# Editing a minibinder against an ArnR1-like winged helix-turn-helix protein

The binder covered a lysine-rich helical surface near the target's C-terminus, along with a patch of helix and strand from earlier in the chain. The target was an ArnR1-like winged helix-turn-helix domain-containing protein from Candidatus Methanodesulfokores washburnensis. All structures and binding outcomes here were computed, not measured in the lab.

Target sequence: MPERGGRYLEMLFRVLKIISDNNGKSTLVVLSYIKDYYGDEHICRAILRFFERKGLIKKERDSRKIKIYITDRARWILNNNHNGSDKPVWVRDVLNLTKGLAGAVTFARHKRKIQRKIAKEKPRIMARLLKKKAG

Starting binder, 76 residues: SFDLDKLKKEIKKLSLDEADEKVTEFGEEALEEAEKAKKKGDPEGNLKYLEIAQAANEIGKEKADEEDEEEEEEED

The two are predicted to dock like this:
């Protein structure tokens, strides 16, 4: 069991459960369930990309669909949640995954923040700079 | 302080998790400087730092996006 509550620890296990319950379903189906909790599609795709990068899911192309499968590593993490607090390796792995997940989500949010700020401010800045140069 | 070439070299050596953190820290510092320039009425400085923050994001995205494009499923 995770030793502390935290939004990223909760996110890790909630998304693991969604993937486990929907093993073999398409990326779009899995994303729709993740979006019910976390809203933003870009954030949810960052979560799935993190999971793939850490070996928690595998993606397989079947015609025009990409199907998501839970891995043995992810099953081990999920299955030991209630007894895992007694296993130092499990605790360390969960903490490292939680930190990594927090970083990936924070980076995705940071990218959106910058994109929005530039979209809002750049036209105003460019207009001022063009006036200054013409005058 | 905002050396994008140095950032790019540094993250080559890092895991993706470490790179994400470093790029985020770099970008937040640039956003802070952009806000300072805005408050001083310095539009050139404001734009400079916003573009630096955006460039840092692109560097981080390049590292993460090597095999990254998922095709969207057809609706029907």
């Amino acid at each position: 069991m995770p030793e502390r509550g935290g939004r990223y620890l909760e996110m890790l296990f909630r998304v693991l459960k969604i993937i486990s319950d929907n093993n073999g379903k398409s990326t779009l189906v899995v994303l729709s369930y993740i979006k019910d909790y976390y809203g933003d599609e870009h954030i949810c795709r960052a979560i799935l990309r993190f999971f793939e990068r850490k070996g928690l899911i595998k993606k397989e192309r079947d015609s025009r669909k990409i199907k998501i499968y839970i891995t043995d590593r992810a099953r081990w993490i999920l299955n030991n949640n209630h007894n895992g607090s007694d296993k130092p390796v499990w605790v360390r792995d969960v903490l490292n995954l939680t930190k990594g997940l927090a970083g990936a989500v924070t980076f995705a949010r940071h990218k959106r923040k910058i994109q929005r700020k530039i979209a809002k401010e750049k036209p105003r800045i460019m207009a001022r700079l063009l006036k200054k140069k013409a005058g | 302080s905002f050396d994008l070439d140095k950032l790019k070299k540094e993250i080559k050596k890092l895991s993706l998790d470490e790179a994400d953190e470093k790029v985020t820290e770099f970008g937040e510092e640039a956003l802070e400087e952009a806000e300072k320039a805005k408050k001083k009425g310095d539009p050139e400085g404001n734009l400079k730092y916003l573009e630096i923050a955006q460039a840092a994001n692109e560097i981080g995205k390049e590292k993460a996006d090597e095999e990254d494009e998922e095709e969207e499923e057809e609706e029907d």

Each variant was made from, and compared with, the best design so far, called the reference. Edited residues always belong to the binder.

## 1. Lys38 to Glu

Lys38, in the binder's second helix, formed a salt bridge with target Glu121. The Glu variant's predicted binding was on par with that of the reference. Glu38 paired with target Arg124 instead, and the pose shifted, breaking salt bridges to target Lys113 and Lys117 while adding contacts elsewhere. With partners of both charges nearby, the gains and losses apparently balanced.

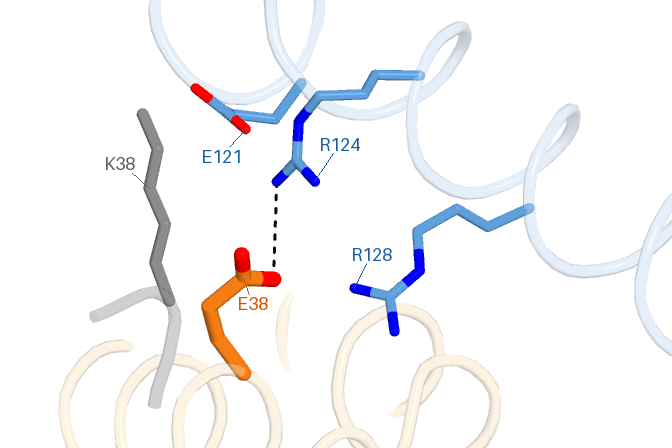
Lys38 (old side chain, gray) to Glu (new, orange), with target Glu121, Arg124 and Arg128 in blue. Each close-up shows one of several predicted models, with close polar atoms joined by dashes; the text goes by what most predictions agree on, which may be fewer bonds.

## 2. Leu50 to Phe

Leu50, in the third helix, packed against target Lys117 and Ile118. Changing it to Phe weakened predicted binding. The variant could not be placed reliably on the target, so its contacts were unknown. A rigid ring may have been too bulky for this spot.

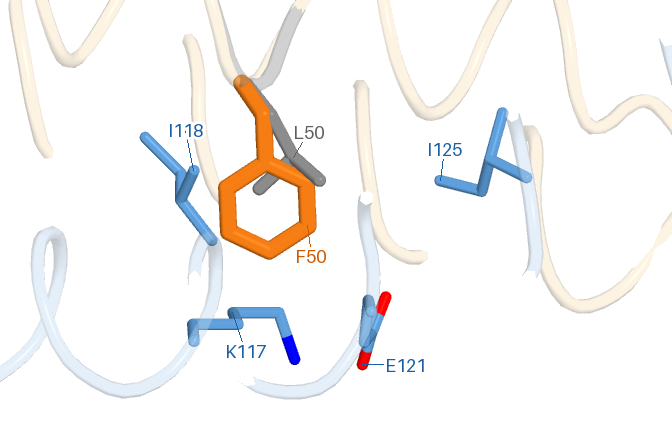
Leu50 to Phe, overlaid on the earlier pose, with target Lys117, Ile118, Glu121 and Ile125.

## 3. Asp20 to Arg

Asp20, in the second helix, lay against target Phe107. With Arg there, the binder was predicted to bind more strongly, and this variant became the reference. Arg20 packed against target Ala104 and Phe107, despite approaching the like-charged target Arg53, and binder Lys61 reached target Lys111. Removing a carboxylate from a nonpolar patch probably helped.

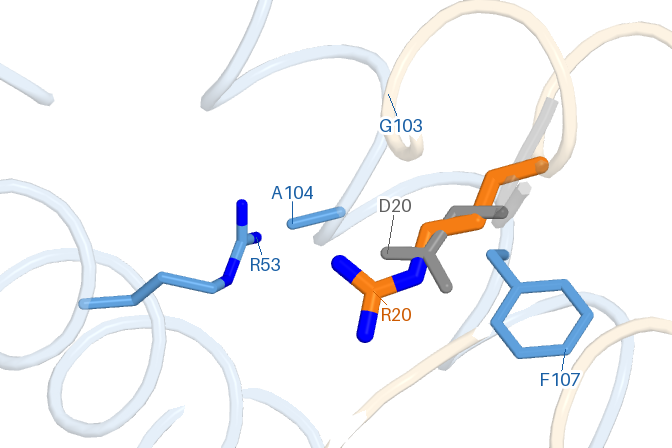
Asp20 to Arg, with target Arg53, Gly103, Ala104 and Phe107.

## 4. Glu67 to Phe and Glu74 to Ile

Glu67, late in the third helix, grazed target Arg49, while Glu74, in the acidic tail, grazed target Leu28. For this pair, binding was expected to hold. Phe67 found no lasting partner and Ile74 rested on target Arg64. Extra hydrophobic surface seemed to offer little at this edge of the interface.

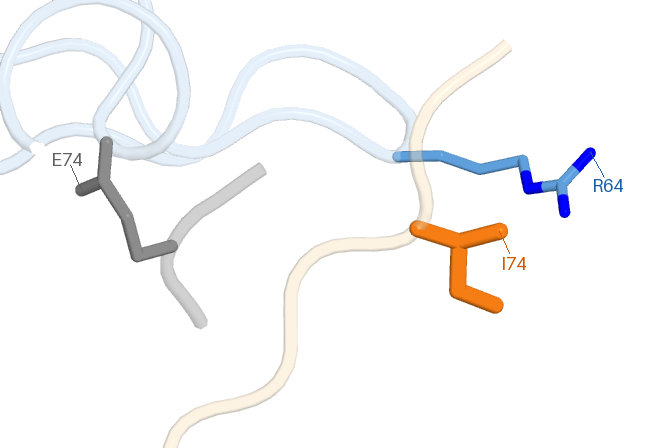
Glu74 to Ile, with target Arg64 and the old binder overlaid on the new pose.

## 5. Glu66 to Asp and Glu73 to Asp

Glu66, in the third helix, brushed target Arg49, and Glu73, in the tail, brushed target Ile66. In the predictions, the binder bearing both shorter acids performed like the reference. Asp66 formed salt bridges with target Arg53 and Lys111, while Asp73 skimmed target Arg61 and Arg64. Lost packing on target Glu121 and Ile125 may have offset the new bridges.

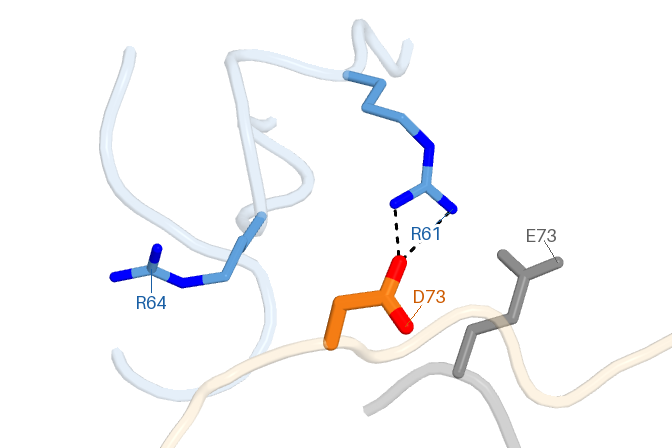
Glu73 to Asp, with target Arg61 and Arg64 and the old binder overlaid on the new pose.

## 6. Arg20 to Ala

Arg20 packed against target Ala104 and Phe107, close to target Arg53. The Ala variant's modelled binding matched that of the reference, which kept Arg. Ala20 contacted target Thr106 and Phe107. Since a methyl group sufficed, the earlier gain probably came from losing Asp more than from adding Arg.

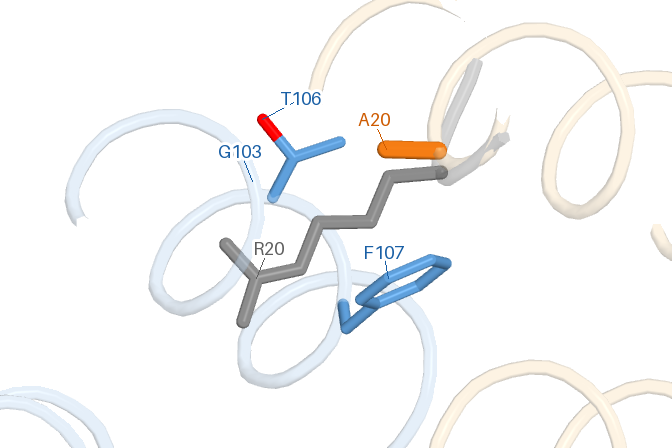
Arg20 to Ala, with target Gly103, Thr106 and Phe107 and the old binder overlaid on the new pose.

## 7. Asp76 to Gln

Asp76, the binder's C-terminal residue, had no stable contact with the target. Replacing it with Gln left predicted binding unchanged. Gln76 was equally unattached, so the lost charge presumably mattered little.

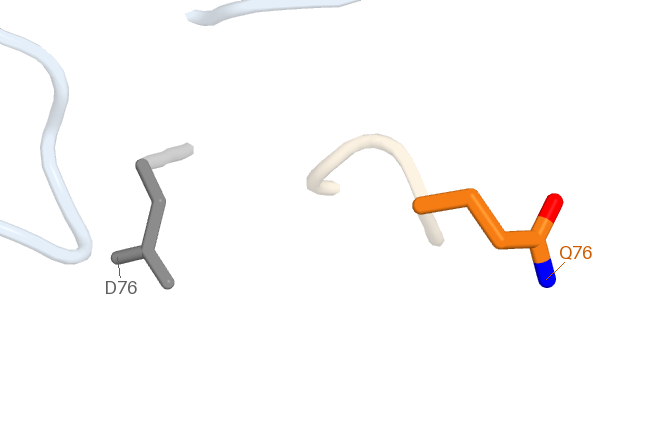
Asp76 to Gln, with the old binder overlaid on the new pose and no target residue close enough to draw.

## 8. Pro43 to Asn and Glu73 to Ser

Pro43, at the start of the third helix, packed against target Arg128 and Leu129, and Glu73 lightly touched target Ile66. With both edits, the binder was expected to bind just as strongly. Asn43 only skimmed target Ile125, Arg128 and Leu129, and Ser73 had no steady partner. These outlying contacts appeared dispensable.

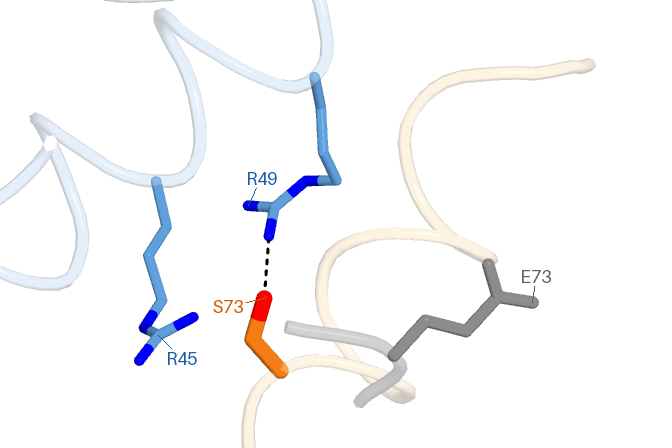
Glu73 to Ser, with target Arg45 and Arg49 and the old binder overlaid on the new pose.

## 9. Asp76 to Glu

Asp76 made no lasting contact from the tip of the tail. For Glu in its place, the model expected binding to hold. The longer acid likewise found no partner, and a new salt bridge from binder Glu66 to target Lys111 brought no evident benefit.

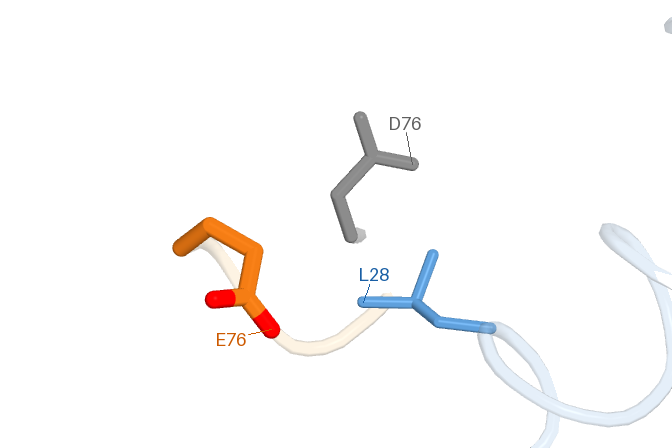
Asp76 to Glu, with target Leu28 and the old binder overlaid on the new pose.

## 10. Val23 to Thr

Val23, in the second helix, lay in light contact with target Phe107 and His110. The binder bearing Thr performed like the reference in the model. Thr23 kept both glancing contacts, probably because it has nearly the same branched shape as Val.

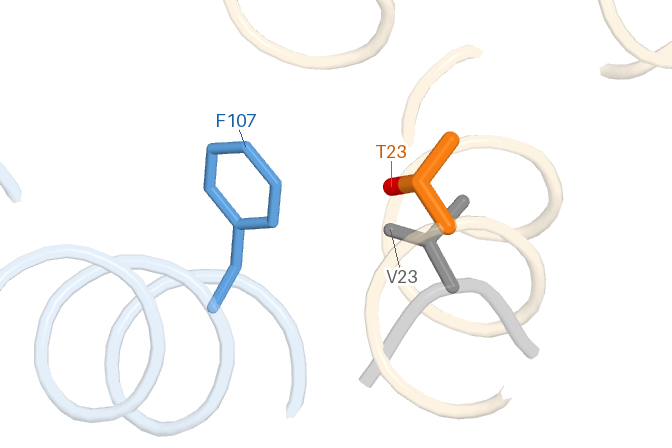
Val23 to Thr, with target Phe107.

## 11. Glu51 to Asn

Glu51, in the third helix, only brushed target Lys122 in this reference. The Asn variant's computed binding was level with that of the reference. Asn51 made no steady contact, suggesting that this loose pairing of charges had contributed little.

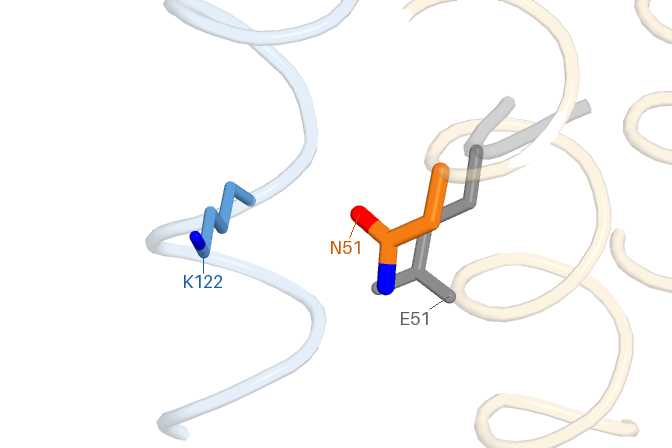
Glu51 to Asn, with target Lys122.

## 12. Arg20 to Ala and Asp68 to Glu

Arg20 rested on target Ala104 and Phe107, while Asp68, just past the third helix, grazed target Lys111. Together, the edits left predicted binding about the same. Ala20 packed against target Gly103, Thr106 and Phe107, and Glu68 had no lasting partner. The hydrogen bond from binder Glu28 to target His110 disappeared without obvious cost. Again, a small nonpolar residue seemed adequate at position 20.

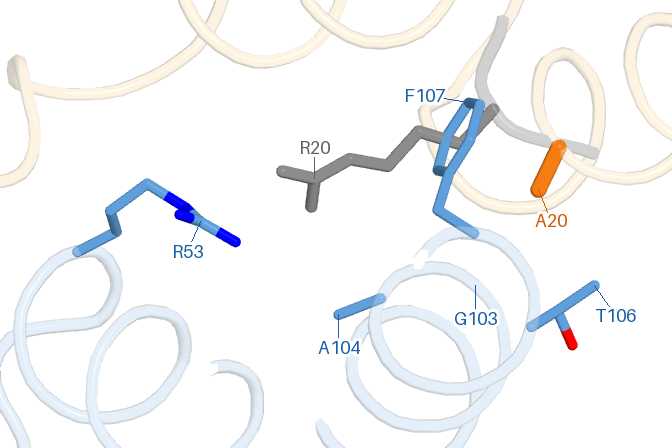
Arg20 to Ala, with target Arg53, Gly103, Ala104, Thr106 and Phe107.

## 13. Gly60 to Phe and Asp65 to Asn

Both positions lay in the third helix, where Gly60 made only slight contact with target Phe107 and Asp65 had no stable partner. With these edits, the binder was predicted to bind far more strongly, and the variant became the reference.

Phe60 packed against target Phe107, as binder Asn57 now did, while Asn65 brushed target Arg53. The binder also gained packing on target Ile118 and Ile125, though it lost a salt bridge to target Lys117. The ring plausibly filled space that Gly had left empty, and removing Gly may have steadied the helix. Neither edit was tested alone, however, so the gain belonged to the pair.

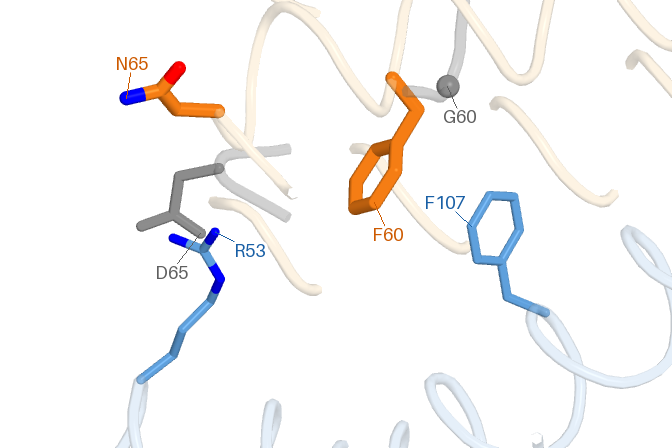
Gly60 to Phe and Asp65 to Asn, with target Arg53 and Phe107.

## 14. Asp76 to Glu

In the new reference, Asp76 grazed target Lys65. For Glu, binding was expected to stay level. Glu76 skimmed target Arg64 and Lys65, probably too loosely to matter.

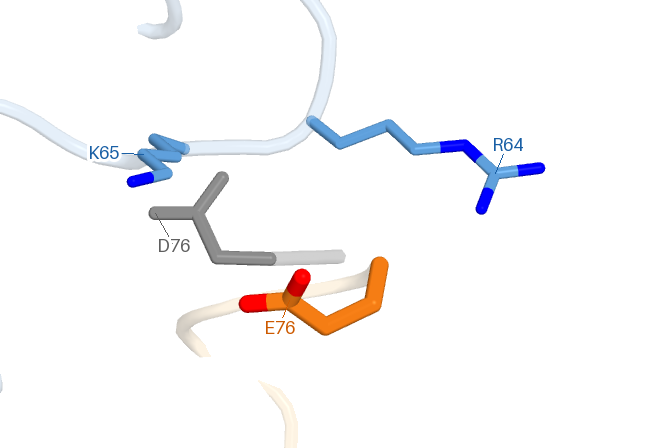
Asp76 to Glu, with target Arg64 and Lys65 and the old binder overlaid on the new pose.

## 15. Asp17 to Met

Asp17, early in the second helix, formed a salt bridge with target Lys54. The binder bearing Met underperformed the reference in the predictions. Met17 merely brushed target Gly100, so it seemed to have given up a charge pair for almost no packing.

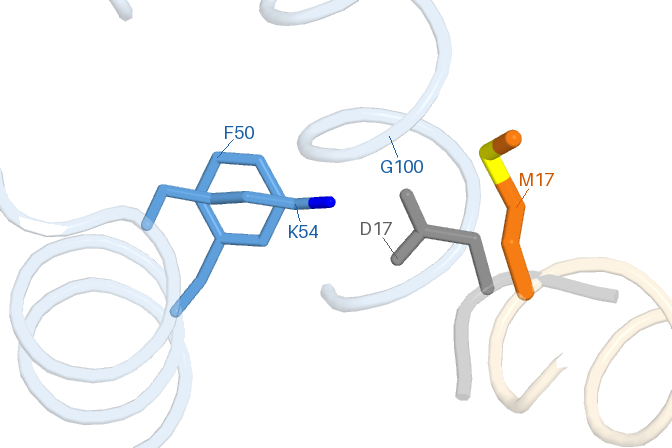
Asp17 to Met, with target Phe50, Lys54 and Gly100.

## 16. Leu31 to Phe

Leu31, in the second helix, packed against target Ile114. The Phe variant's predicted binding was stronger than that of the reference, which it replaced. Phe31 kept that contact and extended to target Lys113 and Lys117, while binder Glu35 regained its salt bridge to target Lys117. The broad ring probably covered the isoleucine and the lysines' hydrocarbon stems more fully.

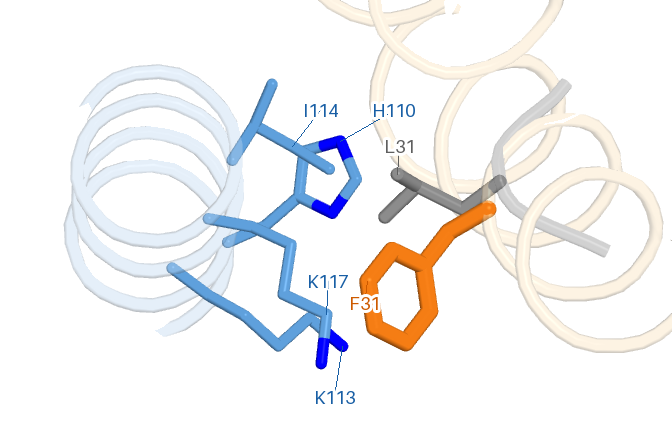
Leu31 to Phe, with target His110, Lys113, Ile114 and Lys117.

## 17. Thr24 to Ser and Glu71 to Lys

Thr24, in the second helix, lightly touched target Thr106, Phe107 and His110, and Glu71, in the tail, grazed target Arg61. The two edits greatly weakened predicted binding. Ser24 brushed only target Phe107, and Lys71 had no steady partner. Such faint contacts did not explain so large a drop. Losing a methyl near the hydrophobic patch or adding positive charge near a basic surface could each have contributed.

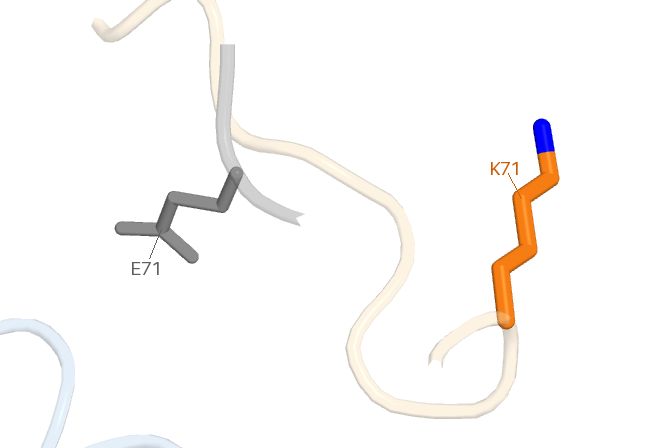
Glu71 to Lys, with the old binder overlaid on the new pose and no target residue close enough to draw.

## 18. Leu47 to His and Asp68 to Glu

Leu47, in the third helix, packed against target Lys122 and Ile125, while Asp68 had no stable contact. With both edits, the binder was expected to bind far less strongly. His47 retained only target Ile125, and binder Pro43 and Glu51 lost their contacts with target Ile125 and Lys122, respectively. Glu68 gained a salt bridge to target Arg53. A polar ring in a hydrophobic spot was the likelier cause, since Glu68 had been tolerated in variant 12, but this variant did not separate the edits.

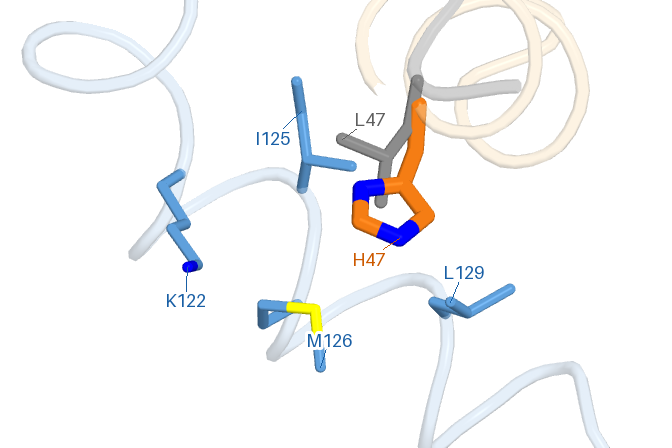
Leu47 to His, with target Lys122, Ile125, Met126 and Leu129.

## The resulting design

Variant 16 was the best overall, with a confidently modelled interface and far stronger predicted binding than the starting binder. It carried Asp20 to Arg, Leu31 to Phe, Gly60 to Phe and Asp65 to Asn.

Final binder: SFDLDKLKKEIKKLSLDEAREKVTEFGEEAFEEAEKAKKKGDPEGNLKYLEIAQAANEIFKEKANEEDEEEEEEED

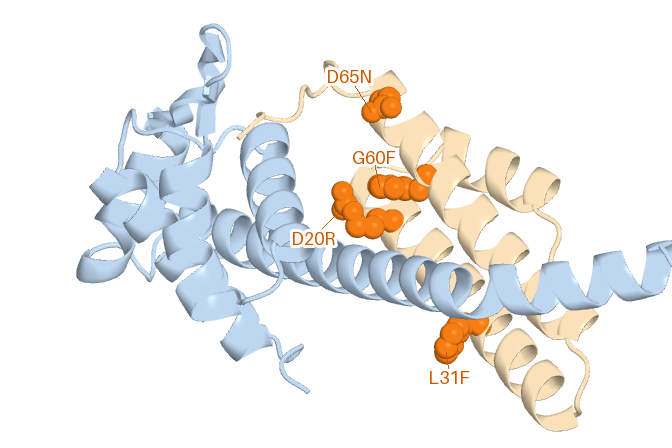
The whole final complex, with the target in pale blue, the binder in pale orange and the side chains that differ from the start as orange spheres.

## What the target wants from a binder

The predictions favored nonpolar cover along target Phe107, Ile114, Ile118 and Ile125. On the binder, this meant Phe31 across target Ile114 and its flanking lysines, Phe60 against target Phe107 (tested only with Asn65), and Leu at positions 47 and 50. Position 20 accepted Arg or Ala, but did less well with Asp.

Around that strip, the predictions favored keeping binder Asp17 opposite target Lys54. Binder Glu28, Glu35 and Glu51 also paired with target lysines, although extra salt bridges did not reliably help. Binder positions 23, 38, 43, 51, 66, 67, 73, 74 and 76 tolerated the edits tried.

The predictions argued against Phe at binder position 50, Met at 17, and the pairs Ser24 with Lys71 and His47 with Glu68. Overall, they favored side chains that fitted the hydrophobic strip closely, with added bulk only where there seemed to be room.